# Antibody side chains against bacterial initiation factor IF-1

The site on bacterial translation initiation factor IF-1 poses a problem of mixed chemistry. Aliphatic side chains on its strands lie beside a loop containing prolines, a tyrosine and an aspartate, with more acidic residues on a short helix. An antibody must cover nonpolar surface here without leaving polar groups buried and unpaired.

Target sequence: MPKDDLVNVEGKISNLSGGGVYSITLENGLEISARLCGKMKRFKIKVVVGDRVTVGVSPYDPTHGLILHRHKF

Starting antibody Fv: VH: QVQLVQSGAEVKKPGASVKVSCETSGYISSTDDISWVRQAPGHGLEWMGWILLIPGITNYAQKLQGRVTMTTDTSTSTAYMELRSLRSDDTAVYYCARANFLTFILQYWGQGTLVTVSS VL: DIQMTQSPSSVSASVGDRVTITCRASQGISSRLAWFQHKPGKAPKLLIYAASNLQSGVPSRFSGSGSGTDFTLTISSLQPEDFATYYCQQGYSSAFTFGQGTRLEIK

A model of the two together, with the target as the first chain:
């Protein structure tokens, strides 16, 4: 699914699964798997457990997302 | 509280089409969807597809692909399900259910619409 | 499609009994499973979401457990109003699927 077709949601990094995959706990307590978007990889943005992030989620693949932003606080 | 109100019962002949409406209340976000679920007499629940209320993106059960069209009218907060080329085994109670695609939870259900297909 | 298989197909039980219904997914679905109660002439009612979370307004005698492929709905002390058909539903894939149902009958 192209990135511009994603729906943005908020969550928190809960675990590093390896291979560039992160577990995200959404505000409703549900967990999804997500990877960093290409822009974050190009700018070498690192995320750690506890970071708050914006995740793009496709309605056609709702268990997987794309981390779009890391929030500073 | 979210409520879903469906259109009334219909009797159709084989080969016809039926269009069932589902009006929903409450705030609607970009992750809210309406699923359509039916139950034929003597059978279990069958998921037919969902539609995101904003902007009307759909996903249909493969069995029904080509016969079903789901639409929305955001100005009236109403979802529609049209089933074409009706057969006798399409006789069922048709439900709409409101969910959020992130949670997969079919939390709120309409009252059901009986569609009878008989020759 | 992810196939959901319920067991048993029906169960006969008395008021006060403990009843357990199981649901198996054809592949891992994490905890993306819901349980519904369905009575004739009424819309299905959500009981449990995310495998183990009790929906608001549902009596505490209902509980859910499991993760991955194997899930359980338990009614700890059956009440007269609990006689119904129960369905599991996966929301892991974008194409939801229901189990075939478990009919819970008096006696």
């Amino acid at each position: 699914m192209p990135k511009d077709d994603l729906v943005n949601v908020e969550g928190k990094i809960s675990n590093l699964s390896g291979g560039g995959v992160y577990s995200i706990t959404l505000e409703n307590g549900l967990e999804i798997s997500a990877r960093l978007c290409g822009k974050m990889k190009r700018f070498k943005i690192k995320v750690v457990v506890g970071d708050r992030v914006t995740v793009g989620v496709s309605p056609y693949d709702p268990t997987h997302g794309l981390i779009l932003h890391r929030h500073k606080f | 509280q979210v409520q879903l109100v469906q259109s009334g019962a219909e009797v159709k002949k084989p080969g016809a089409s039926v269009k069932v409406s589902c009006e929903t209340s409450g705030y609607i976000s970009s992750t809210d969807d309406i699923s359509w679920v039916r139950q034929a007499p003597g059978h279990g629940l069958e998921w037919m597809g969902w539609i995101l209320l904003i902007p009307g993106i759909t996903n249909y059960a493969q069995k029904l692909q080509g016969r079903v069209t789901m639409t929305t009218d955001t100005s009236t907060s109403t979802a529609y399900m049209e089933l074409r080329s009706l057969r006798s085994d399409d006789t069922a109670v048709y439900y709409c259910a409101r969910a959020n695609f992130l949670t997969f939870i079919l939390q709120y259900w309409g009252q059901g619409t009986l569609v009878t297909v008989s020759s | 499609d992810i196939q959901m298989t319920q067991s048993p197909s029906s169960v006969s039980a008395s008021v006060g009994d403990r009843v357990t219904i199981t649901c198996r997914a054809s592949q891992g679905i994490s905890s993306r499973l819901a349980w519904f109660q369905h009575k004739p002439g009424k819309a299905p009612k959500l009981l449990i979401y995310a495998a183990s979370n009790l929906q608001s307004g549902v009596p505490s005698r209902f509980s859910g457990s499991g993760s991955g492929t194997d899930f359980t709905l338990t009614i700890s002390s059956l009440q007269p109003e609990d006689f119904a058909t129960y369905y599991c539903q996966q929301g892991y894939s974008s194409a939801f699927t229901f189990g075939q149902g478990t009919r819970l009958e008096i006696k």

The structures and outcomes below are all in silico predictions, with nothing measured. H: and L: mark the antibody's heavy and light chains, each numbered sequentially, and residues without a prefix belong to the target. Every round is compared with the parent, the best design so far. The first parent is the starting Fv, which the model cannot place on the target with confidence.

## 1. H:W50V

H:W50V, in CDR-H2, is predicted to be damaging. Valine offers much less surface than tryptophan's indole ring, but neither design has a reliable pose, so no lost contact can be identified. The parent is kept.

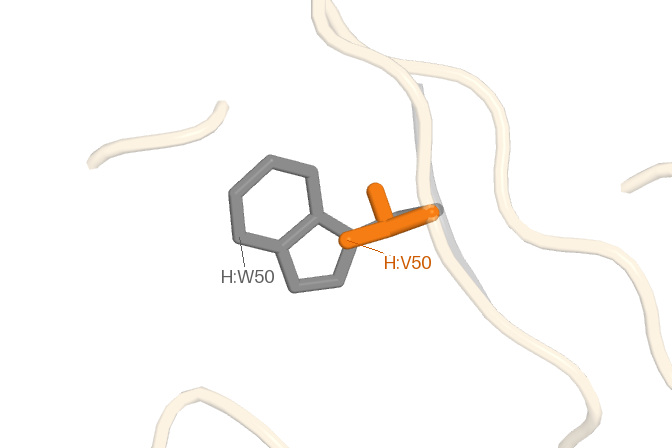
H:W50V with the old binder laid onto the new pose, old side chain gray and new orange; target residues, blue in these close-ups, are too distant to be drawn here. Here and below, any dashes link polar atoms that lie close in one sampled model; the text goes by what most predictions agree on, which may be fewer bonds.

## 2. L:R32Y

With L:R32Y in CDR-L1, the modelled interface deteriorates. A flexible, positively charged side chain gives way to a neutral aromatic one. The binding geometry is uncertain before and after, leaving the cause open, and the change is dropped.

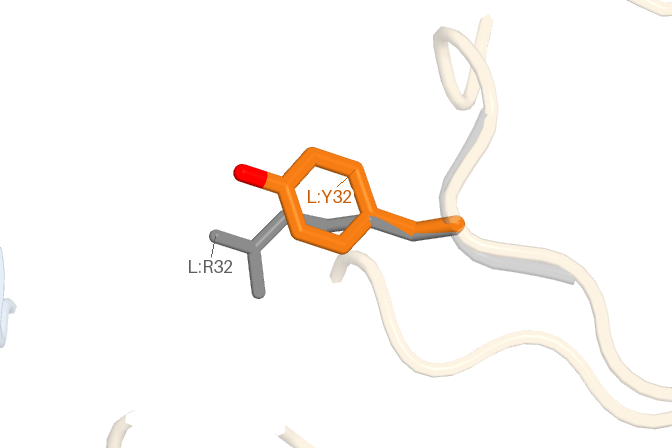
L:R32Y with the old binder laid onto the new pose and no target residue near enough to draw.

## 3. H:W50N + H:I57V + L:Y92N

The predicted effect of H:W50N + H:I57V + L:Y92N is negative. Together they shrink side chains in CDR-H2 and CDR-L3, replacing two aromatic rings with amides. No dependable pose emerges, and the loss cannot be assigned to one change. The parent stays.

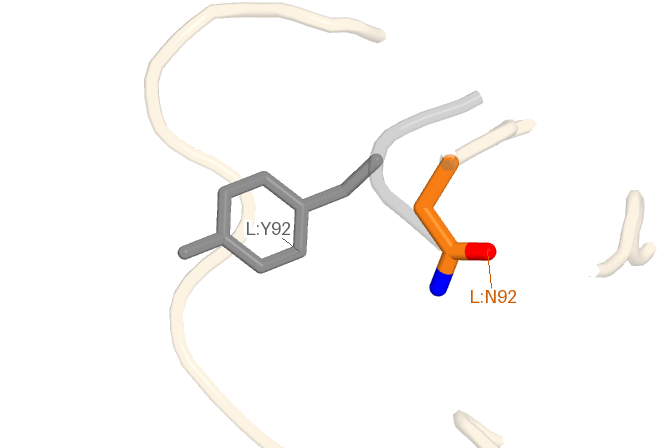
L:Y92N with the old binder laid onto the new pose and no target residue within drawing range.

## 4. H:S30R + H:T58A + L:Y92F

H:S30R + H:T58A + L:Y92F is predicted to be tolerated, faring about as well as the parent. The set adds a charge to CDR-H1 and removes hydroxyls from CDR-H2 and CDR-L3. Placement remains uncertain and opposing effects could cancel, so little is learned about each position. None of these changes is carried forward.

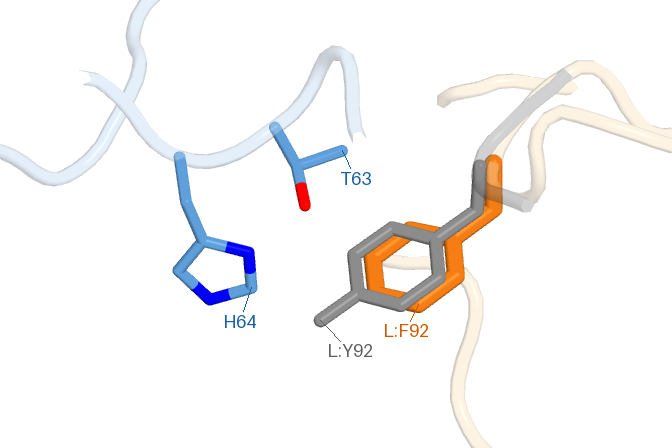
L:Y92F shown with target Thr63 and His64.

## 5. L:R32Q

L:R32Q is predicted to be damaging and is discarded. Glutamine keeps a polar side chain in CDR-L1 but gives up the charge. Since tyrosine also loses here, arginine's charge or reach may matter, although there is no trustworthy pose to confirm it.

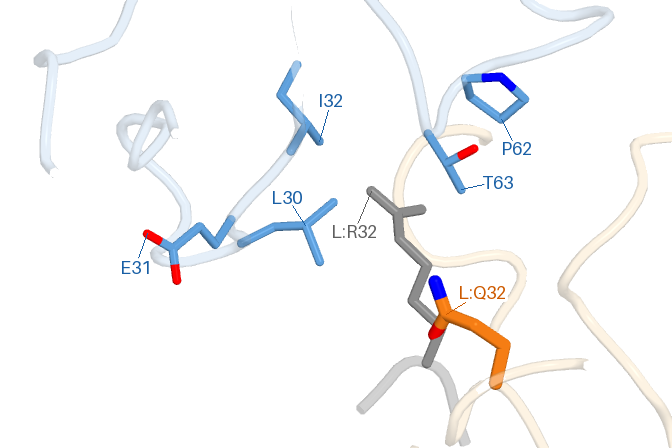
L:R32Q shown with target Leu30, Glu31, Ile32, Pro62 and Thr63.

## 6. H:F104R

With H:F104R in CDR-H3, the modelled interface improves, and the variant becomes the parent. The complex now has a confident pose, in which H:Arg104 hydrogen-bonds to the backbone of Pro59 and rests against Pro62.

Arginine can donate hydrogen bonds to a backbone carbonyl, which phenylalanine's side chain cannot, while its long stem still covers nonpolar surface. That pairing plausibly helps fix the antibody's position on the target loop.

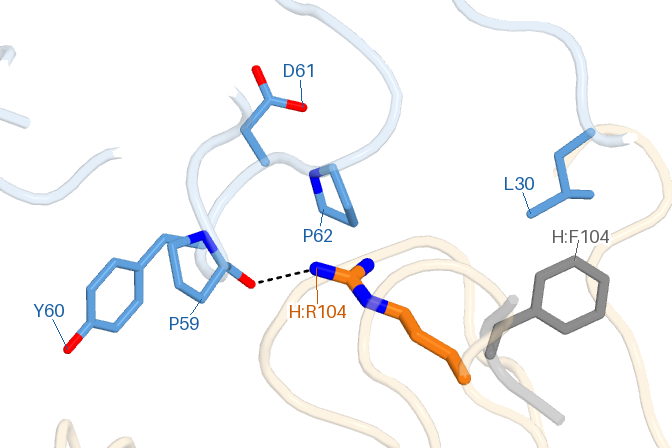
H:F104R shown with target Leu30 and the loop from Pro59 to Pro62.

## 7. H:T31R + H:F101W + L:R32L

The predicted effect of H:T31R + H:F101W + L:R32L is strongly negative, and the parent stands. In the parent, H:Thr31 of CDR-H1 grazes Val7 and Val9, H:Phe101 of CDR-H3 sits against Val7, Val57, Pro59 and Pro62, and L:Arg32 contacts Thr63. The variant loses its defined pose.

Tryptophan may overfill the phenylalanine's space, arginine may suit the valines poorly, or the loss of L:Arg32 may matter again. This round cannot separate those explanations.

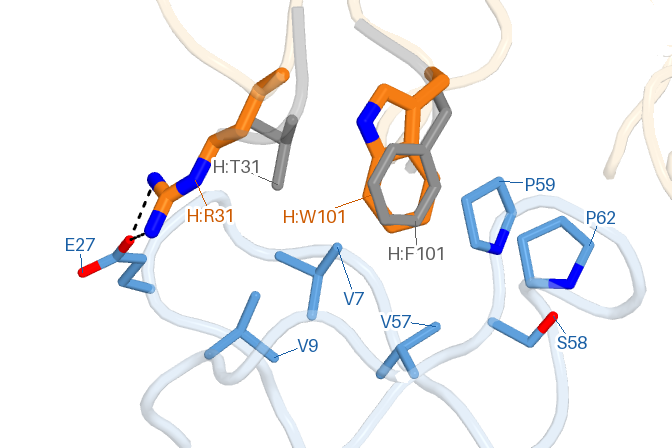
H:F101W and H:T31R shown with target residues including Val7, Val9, Val57, Pro59 and Pro62.

## 8. H:F101G

H:F101G is predicted to be severely damaging and is rejected. It removes the ring that spans strand residues Val7 and Val57 and loop residues Pro59 and Pro62, and the model can no longer settle on a pose. The likely cause is lost hydrophobic packing, perhaps compounded by glycine making CDR-H3 more flexible.

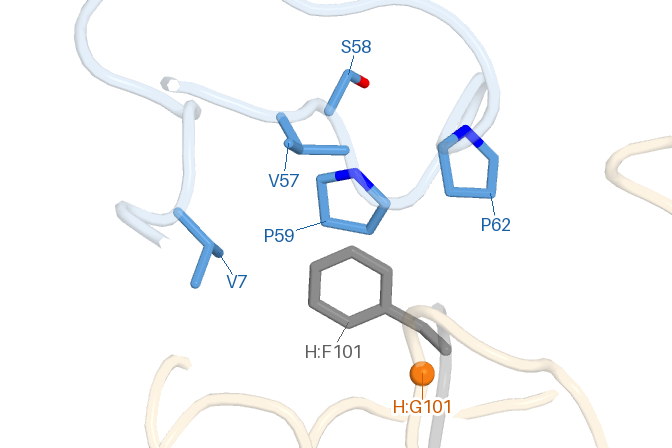
H:F101G laid onto the parent's pose, with target Val7, Val57, Ser58, Pro59 and Pro62.

## 9. L:S94I

L:S94I, in CDR-L3, has a negative predicted effect. The parent's serine lies against Tyr60, whereas with isoleucine the pose becomes unreliable. A hydrophobic group might seem a good partner for a tyrosine ring, but this branched one may need more room than is available. Serine is retained.

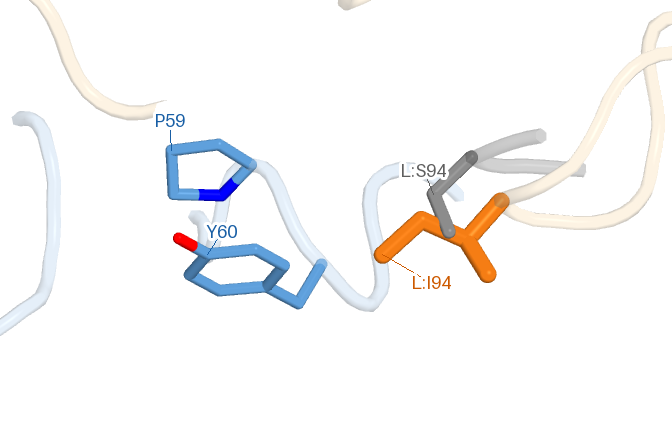
L:S94I shown with target Pro59 and Tyr60.

## 10. H:L102G

With H:L102G, the modelled interface deteriorates sharply. In the parent, this CDR-H3 leucine nestles against Val9, Leu26 and Val57, an aliphatic patch well matched to its own chemistry. Glycine has no side chain to cover that patch, which probably explains why the pose is no longer well defined. Leucine stays.

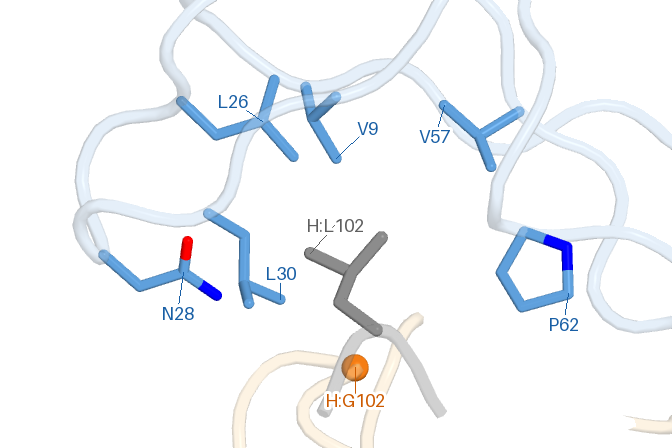
H:L102G laid onto the parent's pose, with target residues including Val9, Leu26 and Val57.

## 11. H:T103D

H:T103D, in CDR-H3, is predicted to be advantageous and passes into the parent. Threonine makes only glancing contact with Asn28 and Leu30, and aspartate just brushes Leu30. The contacts do not explain the gain. A charged group at the rim may stay solvated or influence the loop's shape, but that is conjecture.

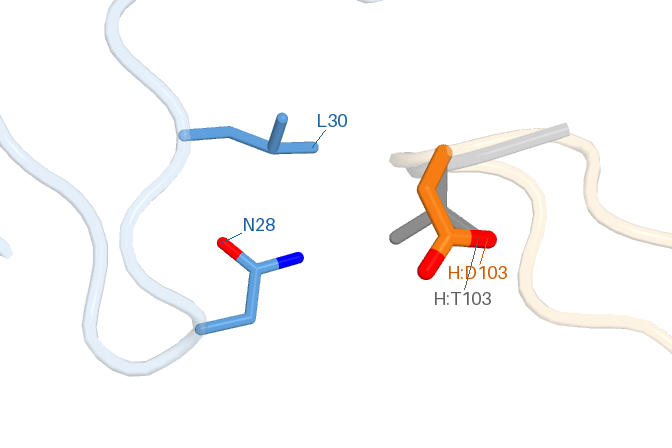
H:T103D shown with target Asn28 and Leu30.

## 12. L:S94D

L:S94D is predicted to be highly damaging and is not kept. Serine's contact with Tyr60 again gives way to an uncertain pose. Both replacements tried here are larger than serine, suggesting limited space. Aspartate may pay a further price for shedding water or bringing negative charge near Asp61.

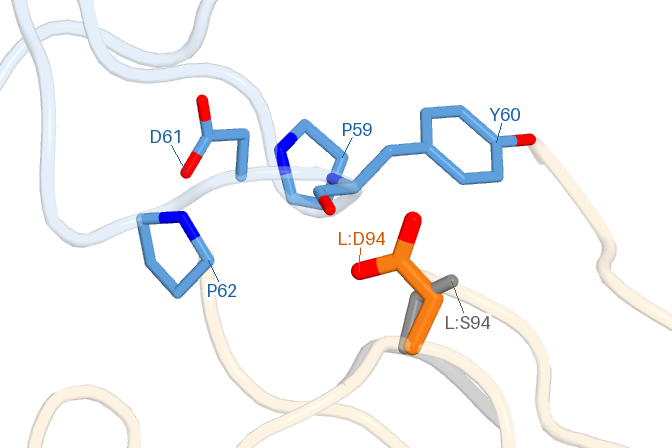
L:S94D laid onto the parent's pose, with target Pro59, Tyr60, Asp61 and Pro62.

## 13. H:P55K

The predicted effect of H:P55K, in CDR-H2, is positive, and this variant takes over as parent. Proline makes no lasting contact with the target, while lysine hydrogen-bonds to the backbone of Leu6. Its length and terminal amine seem to provide another polar anchor. Removing proline's backbone constraint, or adding positive charge toward Asp4 and Asp5, could also contribute.

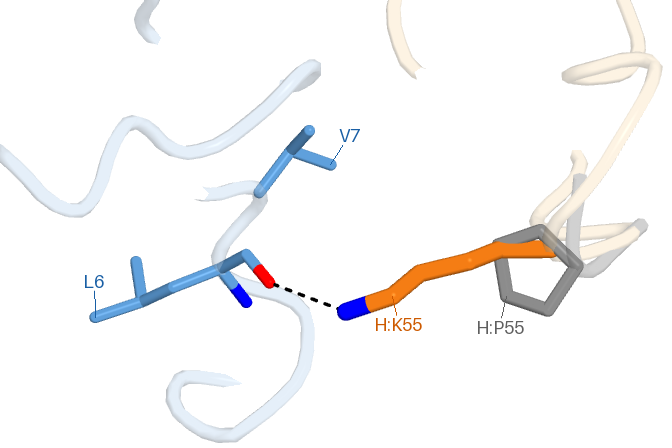
H:P55K shown with target Leu6 and Val7.

## 14. H:Q107R + L:N53K + L:G91S

With H:Q107R + L:N53K + L:G91S, the modelled interface improves, and all three changes are carried forward. These positions, in CDR-H3, CDR-L2 and CDR-L3 respectively, have no persistent target contact before or after. Elsewhere, H:Arg104 gains a hydrogen bond to the backbone of Tyr60.

The benefit therefore looks indirect, possibly arising from loop positioning or added positive charge. No single change can be credited.

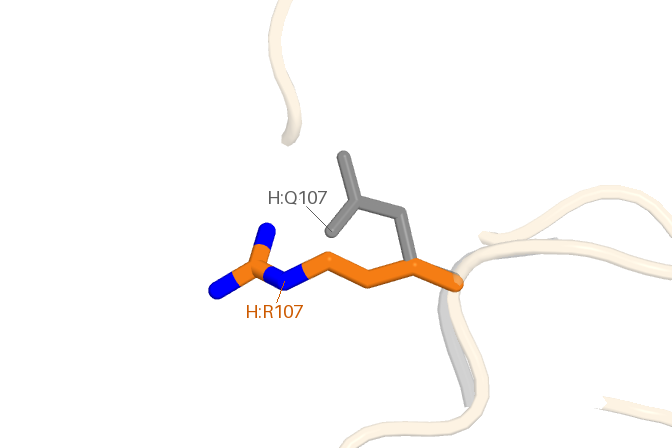
H:Q107R, with no target residue close enough to be drawn.

## 15. H:N59S

H:N59S, in CDR-H2, is predicted to be tolerated, with essentially no gain or loss. Asparagine lies against Tyr60, and the shorter serine only skims it. The fuller contact appears to add little, at least relative to another small polar residue. The parent keeps asparagine.

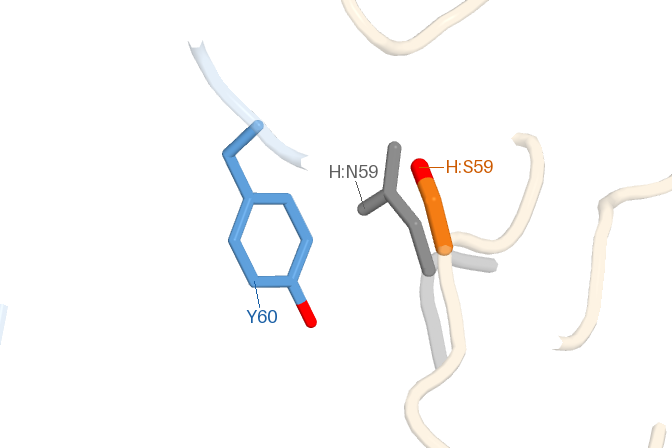
H:N59S shown with target Tyr60.

## 16. H:L102F

H:L102F, in CDR-H3, is predicted to be damaging and is set aside. In the current parent, leucine's steady partner is Leu26, while phenylalanine reaches Val9, Leu26, Leu30, Val57 and Pro62. The broader contact does not account for the poorer result. Taken with the glycine variant, it suggests that the patch needs covering, but that a larger, rigid ring fits less comfortably than leucine.

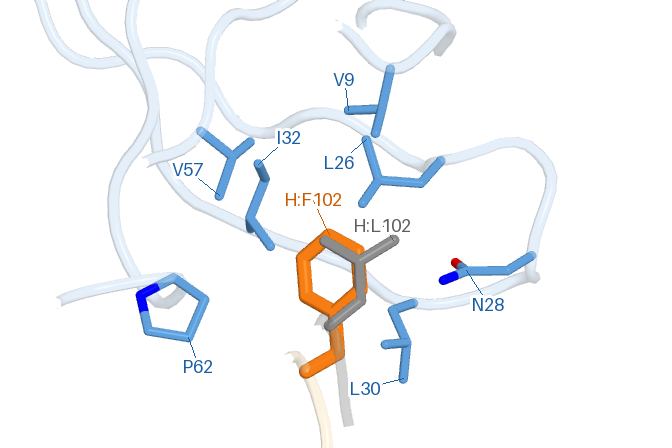
H:L102F shown with target residues including Val9, Leu26, Leu30, Val57 and Pro62.

## The resulting design

The best design comes from round 14 and carries H:P55K + H:T103D + H:F104R + H:Q107R + L:N53K + L:G91S. Its modelled interface is far better than that of the starting Fv, and its pose is confident.

Final sequence: VH: QVQLVQSGAEVKKPGASVKVSCETSGYISSTDDISWVRQAPGHGLEWMGWILLIKGITNYAQKLQGRVTMTTDTSTSTAYMELRSLRSDDTAVYYCARANFLDRILRYWGQGTLVTVSS VL: DIQMTQSPSSVSASVGDRVTITCRASQGISSRLAWFQHKPGKAPKLLIYAASKLQSGVPSRFSGSGSGTDFTLTISSLQPEDFATYYCQQSYSSAFTFGQGTRLEIK

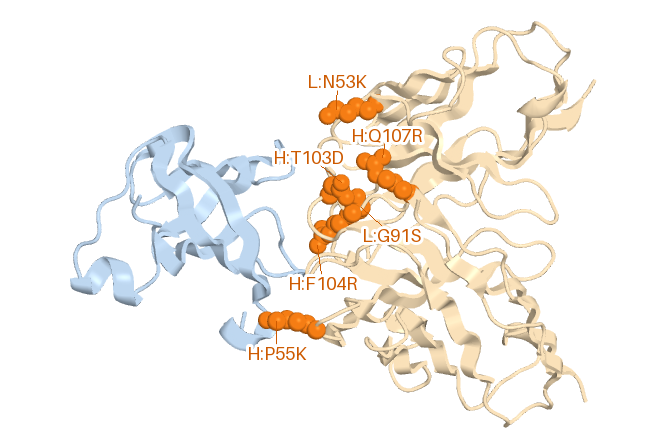
The whole final complex, with the target pale blue, the binder pale orange and side chains that differ from the start as orange spheres.

## What this target wants from a binder

The predictions favor a well-fitted hydrophobic centre in CDR-H3. H:Phe101 covers Val7, Val57, Ser58, Pro59 and Pro62, while H:Leu102 meets Leu26. Around that centre they favor long hydrogen-bond donors that reach the target backbone: H:Arg104 to Pro59 and Tyr60, and H:Lys55 to Leu6.

CDR-H2 supplies much of the remaining modelled interface. H:Trp50, H:Leu52 and H:Ile57 offer nonpolar surface to Pro59, with the tryptophan and isoleucine also meeting Tyr60. That tyrosine hydrogen-bonds to the backbone of H:Thr58 and contacts H:Asn59 and L:Ser94. Serine is the preferred residue tested at L:94, and asparagine or serine serves at H:59. H:Asp103, L:Arg32 and the round 14 changes as a group are also favored, for less clear reasons.

The predictions argue against glycine at H:101 or H:102, phenylalanine at H:102, and bulk or negative charge at L:94. Shrinking H:Trp50 is also disfavored, though it is tested only before a reliable pose exists. Throughout the modelled interface, the fit of a side chain appears to matter more than how much of the target it touches.